Side-chain swaps in a minibinder for a Shouchella clausii GTP-binding protein

The target is a GTP-binding protein from Shouchella clausii, possibly just one domain of it: MSEPLVVCIEKPSGVGAAVEWIGEKGNPFYATLGFRIKPGPEGSGLSYQLEAELGSLPPAFQRAVHDTCRVVLQEGLKGWAVEDIIVTLTHTGYWSPVSTARDFRGLAPLVLMEALRQAGTSVYEPLERIEVIVPERFLSTLLSRIVQLGGNVLEPAFHQAGVLIKGTIPVRTATRLKSSIHALSGGEGILISKPGGYERVAGKAPTKERRQLNPLERTNYLMRFSHTM

The starting binder has 88 residues: NKEKEVYKWARERAKKPVLILISALENGDYGDTGYTAEELLEILKEAYEQYKYYAAKLGDDLSEEVLEDIKYFEKKIKELEKKIKENQ

This is the structural model for those sequences.
């Protein structure tokens, strides 16, 4: 039985920052944007902030930047959605009446992904929280199998009705445990599982194929605009 | 050749702010911008330098229309620079 498709997430590893200035030769958009990125609290998702002393953009430009950042972060450096990240808008600028919301939508991906590249990311795989109840004679077998499948277990609890094993196991391997519990426990085992958060991937991190053009590949990204004015 | 296509797009896009700012400065139509004439002139110069940058990247692909635009922009910017400097 093949392993199921696993949806990972990315989280920033450190601090990153980038700025592009309106009028600079390499910036074809009539916008200044600067971002600072740092890790956010676990489970916080996206926290989007404005620098305290930052001058205002017209509301349409502000909305364009924020909405674009949300979309960009659906595909991080490894192609996974980026979570638990604080994005601070640190620089803004525009030329009235030249600038439009399209300038901000076009520029934000370039600057944000560069800031993310500077920060770096780590990939996290989903876990299941498991509880296994078996007769004591099967304890060693179940512990070995759970560890073999990449799981972590807590101290077993001994009861009159058997042994309770609590722990976590990667979603990647959870189906194999579920399909083998009956055989491993002589038909007497019970497995209960539910979502159990995320854990950083050890070793080589999986990647996901991007749906959108990669802003870090600047020329390819900019080609999307070659047919617009 | 993807890079040239991007530069063609960027050059044509850069033409708009140059034209808009020349018109605004010539007609005095910038009071709502919050900029002084001097500040707008510096923005115009930056926009024009950006236009020239993209045009230079295209090298042998420059059309006579682009060369005429450069001549026109140079003339207009010199006229505006002189006018604004004399009003200081």
């Amino acid at each position: 039985m093949s392993e199921p498709l696993v949806v990972c997430i990315e989280k920033p590893s450190g601090v990153g920052a980038a700025v592009e200035w309106i009028g600079e030769k390499g910036n074809p958009f009539y916008a200044t944007l600067g971002f600072r990125i740092k890790p956010g609290p676990e489970g916080s998702g996206l926290s989007y902030q404005l620098e305290a002393e930052l001058g205002s953009l017209p509301p349409a430009f502000q909305r364009a930047v924020h909405d674009t950042c949300r979309v960009v972060l659906q595909e991080g450096l490894k192609g996974w959605a980026v979570e638990d990240i604080i994005v601070t808008l640190t620089h803004t600028g525009y030329w009235s009446p030249v600038s439009t919301a399209r300038d901000f939508r076009g520029l934000a991906p370039l600057v944000l992904m560069e800031a993310l590249r500077q920060a770096g990311t780590s990939v996290y795989e989903p876990l299941e929280r498991i509880e296994v109840i078996v007769p004591e004679r099967f304890l060693s077998t179940l512990l070995s199998r759970i560890v073999q499948l990449g799981g972590n277990v807590l101290e077993p609890a001994f009861h009159q009705a058997g042994v309770l094993i609590k722990g976590t196991i990667p979603v990647r391997t959870a189906t194999r445990l579920k399909s083998s519990i009956h055989a491993l426990s002589g038909g007497e085992g019970i497995l209960i599982s539910k979502p159990g958060g995320y854990e950083r991937v050890a070793g080589k991190a999986p990647t996901k194929e991007r749906r959108q053009l990669n802003p870090l590949e600047r020329t390819n990204y900019l080609m999307r605009f070659s047919h617009t004015m | 050749n993807k890079e040239k296509e991007v530069y063609k797009w960027a050059r044509e896009r850069a033409k708009k702010p140059v034209l808009i700012l020349i018109s605004a400065l010539e007609n005095g139509d910038y009071g709502d911008t919050g900029y002084t004439a001097e500040e707008l002139l510096e923005i115009l110069k930056e926009a024009y330098e950006q236009y020239k940058y993209y045009a230079a990247k295209l090298g042998d692909d420059l059309s006579e229309e682009v060369l005429e635009d450069i001549k026109y922009f140079e003339k207009k910017i010199k006229e505006l620079e002189k006018k604004i400097k004399e009003n200081q």

Every structure and outcome here is a computed prediction, and none comes from an assay.

The site combines target loops around G23 to Y30 and Y94 to V98 with helical residues at D103 and around T219 to S226. The binder meets it mainly through its first and third helices. Each design is compared with the parent, the best design so far.

Binder I43, in the third helix, packs against target W95. Were the binder to carry I43->A, how would it fare?

Result: Likely worse than the parent. Alanine makes no steady target contact, and binder E46 also loses W95, amid other shifts. A methyl group is probably too short to reach the tryptophan ring.

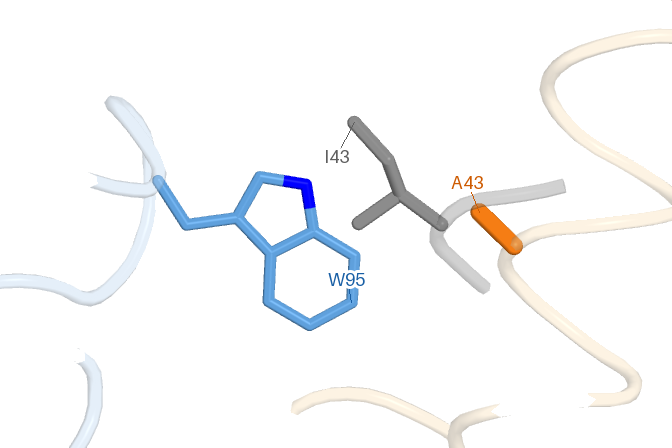
I43->A beside target W95, with the old side chain gray, the new one orange and the target blue. These views use one predicted model apiece and draw its polar contacts as dashes; a bond that most other predictions lack is treated as absent in the text.

Binder T33, in the second helix, only grazes target S96. Which label fits T33->V: beneficial, detrimental or neutral?

Result: Beneficial, by prediction, so V33 enters the parent. Valine just brushes target S96 and P97, but binder Y35 gains a hydrogen bond to the S96 backbone and binder W9 reaches target M229. Replacing a hydroxyl with a methyl may help indirectly, by settling the neighbouring binder loop.

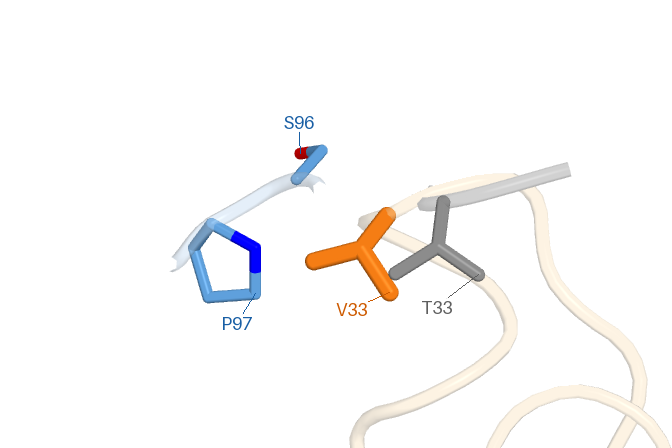
T33->V with target S96 and P97.

Binder Y54, in the third helix, hydrogen-bonds to the backbone of target K25. Does binding get better or worse with Y54->M?

Result: Much worse, most likely. Methionine rests on target P28 and gives up the hydrogen bond. A flexible chain may be a poor substitute for a broad aromatic ring against this loop.

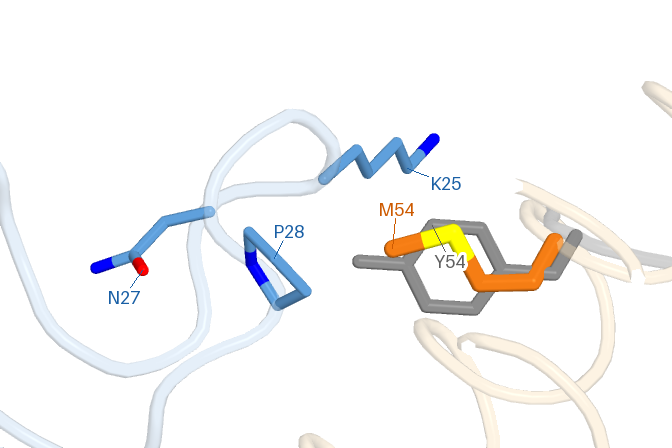
Y54->M with target K25, N27 and P28.

Next door, binder Y53 lies against target K25. A quick check on Y53->F: gain, loss or wash?

Result: A predicted wash, and the parent stands. Phenylalanine keeps the same packing, which suggests that the hydroxyl adds little here.

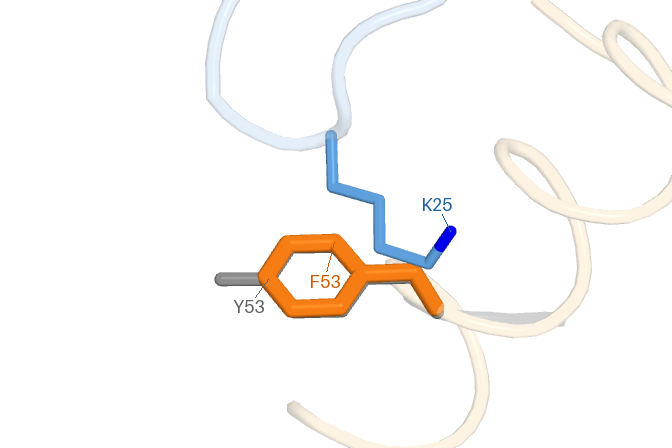
Y53->F beside target K25.

Binder A47, in the third helix, sits against target W95. Should we worry about A47->S?

Result: Yes, binding is predicted to worsen sharply. Serine hardly meets W95, binder L21 loses target V98, and binder Y54 loses its bond to target K25. A hydroxyl probably suits this close, nonpolar contact poorly.

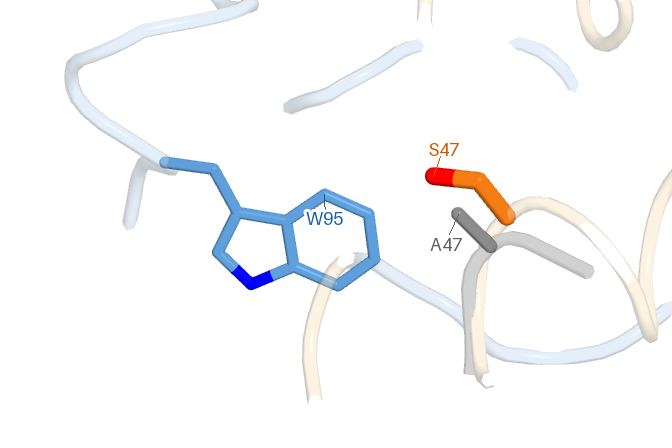
A47->S beside target W95.

Binder E3, in the first helix, makes only glancing contact with target T219. How would a binder carrying E3->R compare with the parent?

Result: Likely worse. Arginine is just as marginal at T219, and the distant bond from binder Y54 to target K25 disappears. The local contacts do not explain this outcome.

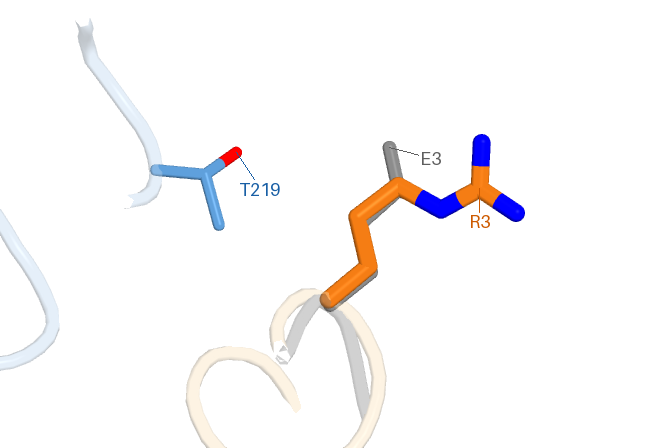
E3->R near target T219.

Binder P17, in the first helix, packs against target Y30 and V98, while binder I43 meets target W95. Is P17->A/I43->L beneficial, detrimental or neutral?

Result: Predicted to be beneficial, and both swaps join V33 in the parent. Each new residue keeps its predecessor's partners, and binder Q50 now packs against and hydrogen-bonds to target Y30. Alanine and leucine both favor helices and may seat the binder better, but neither can be credited separately.

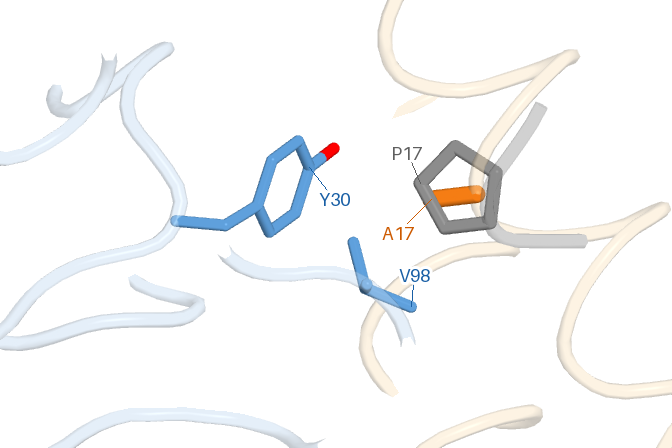
P17->A with target Y30 and V98.

Binder A14, in the first helix, grazes target Y30, and binder Y53 rests on target K25. Would you expect better or worse binding from A14->K/Y53->Q?

Result: Far worse, most likely. The modelling finds no reliable bound arrangement, so there are no new contacts to read. Lysine could crowd Y30, or the missing ring at 53 could matter; this design cannot separate the two.

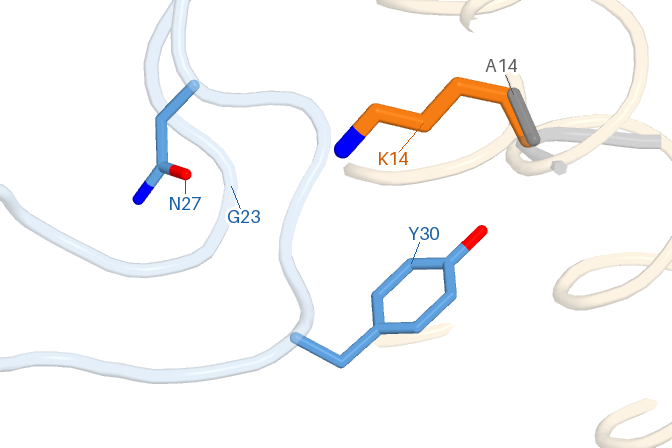
A14->K with target G23, N27 and Y30.

Binder Q50, in the third helix, hydrogen-bonds to target Y30 and the backbones of E24 and N27, and packs against G23 and Y30. Is Q50->R a gain, a loss or a wash?

Result: A large predicted loss. Arginine keeps those contacts and even adds a bond to the G23 backbone. However, binder R13 loses its bond to target P28 and sits near the like charge of target R102, while binder W9 loses target M229. The longer, charged side chain may fit only by displacing the first helix.

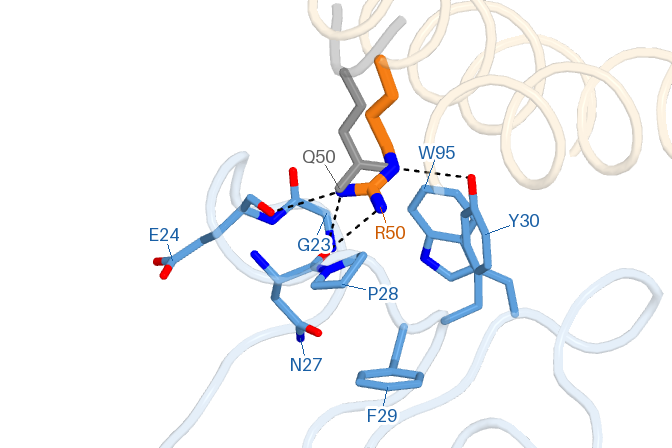
Q50->R with target G23, E24, N27, P28, F29, Y30 and W95.

Binder E46, in the third helix, packs against target W95. Is E46->K cause for concern?

Result: No, it is expected to enhance binding, and K46 is carried forward. Lysine still lies on W95, while binder L21 gains contact with that ring and binder Y54 packs against target K25. A long aliphatic chain with a positive tip plausibly suits the electron-rich tryptophan better than a carboxylate does.

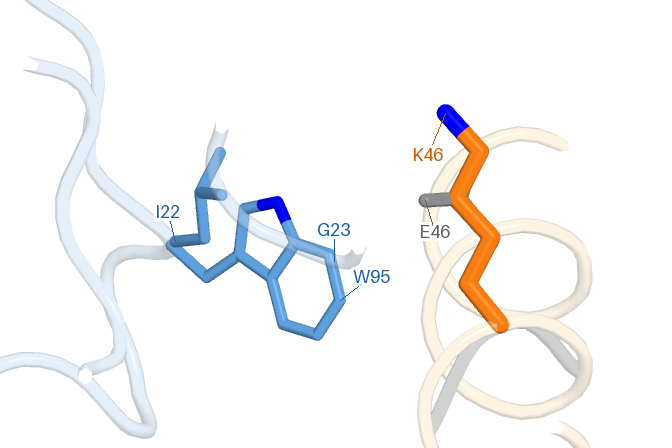
E46->K with target I22, G23 and W95.

Binder V6, in the first helix, nestles against target L222 and M223. Were it swapped, V6->K, how would the design fare?

Result: Likely worse than the parent. Lysine hydrogen-bonds to target T219 and still touches L222, but leaves M223. Among other shifts, binder R13 and Y54 lose their bonds to target P28 and K25. This greasy patch seems to prefer a compact hydrophobic partner.

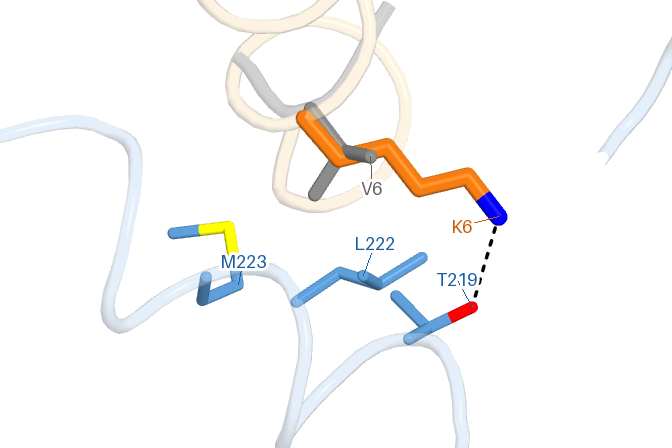
V6->K with target T219, L222 and M223.

Return to binder A14 and its light touch on target Y30. Choose a label for A14->Q: beneficial, detrimental or neutral?

Result: Strongly detrimental, by prediction. Glutamine packs against Y30 and hydrogen-bonds to it, but binder Q50 loses both of its own contacts with that residue, and binder L21 loses target V98. Taken with the earlier lysine design, this suggests there is little room at position 14.

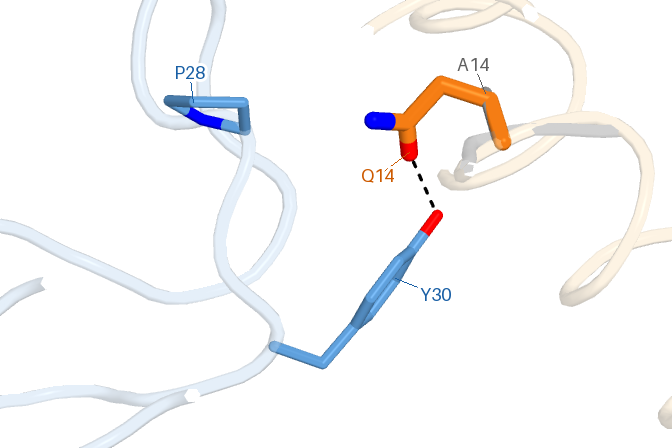
A14->Q with target P28 and Y30.

Binder L21, in the first helix, packs against target W95 and V98, and binder Y53 against target K25. Can you tell whether the hold on the target weakens or tightens with L21->Y/Y53->R?

Result: It weakens greatly, most likely. Tyrosine leaves W95, bonds to the target S96 backbone and rests on P97 and V98. Arginine only skims target G23 to K25. Binder Y35, Q50 and Y54 each lose a hydrogen bond to the target backbone. Extra bulk at 21 or a positive charge near K25 could be responsible, or both.

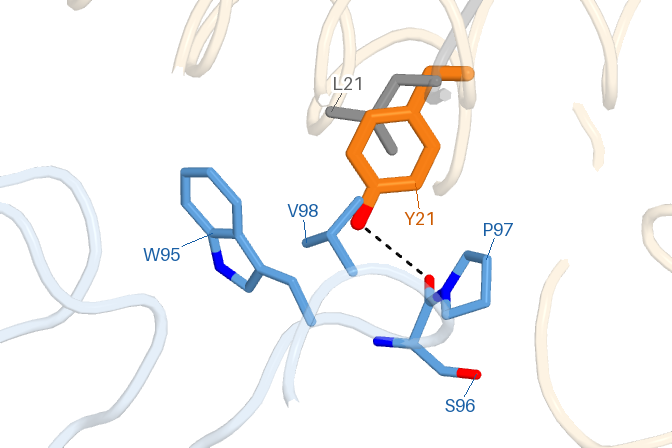
L21->Y with target W95, S96, P97 and V98.

Binder E49, in the third helix, scarcely reaches target K25. What about E49->M: gain, loss or wash?

Result: A wash in the prediction, so E49 stays. Methionine finds no steady partner. Target Y94 gains packing from binder V33 but loses its bond to binder Y35. Position 49 is probably too peripheral to matter much.

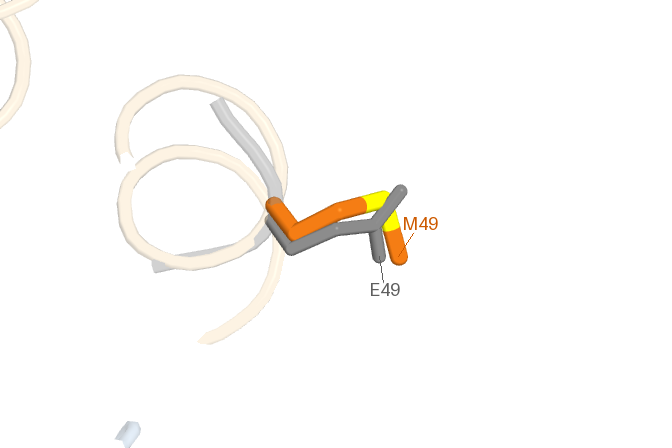
E49->M, with no target residue close enough to be drawn.

Binder Q50 holds target G23, E24, N27 and Y30, while binder Y54 packs against target K25 and bonds to its backbone. Should Q50->H/Y54->W worry us?

Result: No, predicted binding stays about the same, and the parent is kept. Histidine reproduces the glutamine's contacts. Tryptophan trades K25 for packing on target G26 and P28; binder R13 gains target M229, and binder L21 loses target W95. A large ring may make up for the missing hydrogen bond at 54, though the two swaps could also offset each other.

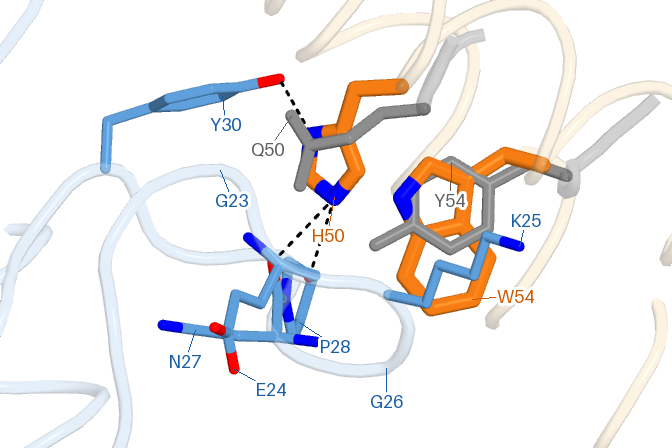
Q50->H/Y54->W with target G23, E24, K25, G26, N27, P28 and Y30.

The best design overall carries P17->A/T33->V/I43->L/E46->K. It is predicted to bind far better than the start, with a confidently modelled interface: NKEKEVYKWARERAKKAVLILISALENGDYGDVGYTAEELLELLKKAYEQYKYYAAKLGDDLSEEVLEDIKYFEKKIKELEKKIKENQ

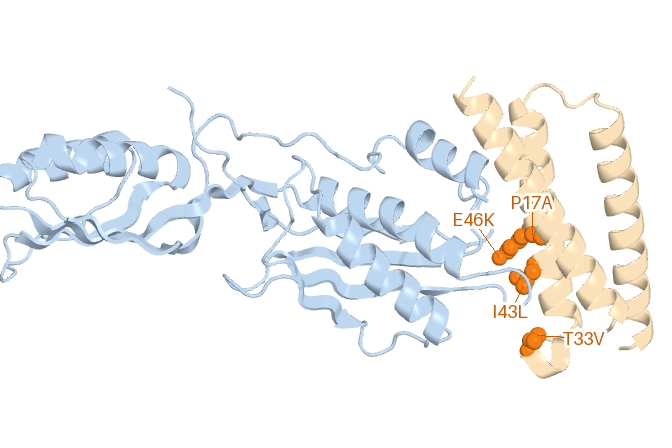
The final complex, with the target pale blue, the binder pale orange and side chains that differ from the start as orange spheres.

So what does this target want? Around target W95 and V98, the predictions favor nonpolar packing: leucine at binder 21 and 43, alanine at 17 and 47, and the long chain of lysine at 46. Valine is favored at 33, near the binder Y35 that bonds to this loop's backbone.

At the target loop from G23 to Y30, they favor glutamine at binder 50, with histidine a possible alternative, a small residue at 14, and aromatic rings at 53 and 54. Along the first helix, binder V6 covers target L222 and M223. Binder W9 spans target P28, F29 and the region around F225, and binder R13 forms a salt bridge with target D103, although neither W9 nor R13 was varied.

The predictions argue against shrinking binder 43 to alanine, placing a hydroxyl at 47, lengthening 14, and using lysine at 6, arginine at 3 or 50, or methionine at 54. They also counsel against judging a swap by its own new hydrogen bond, since several such bonds come with lost contacts elsewhere and weaker predicted binding.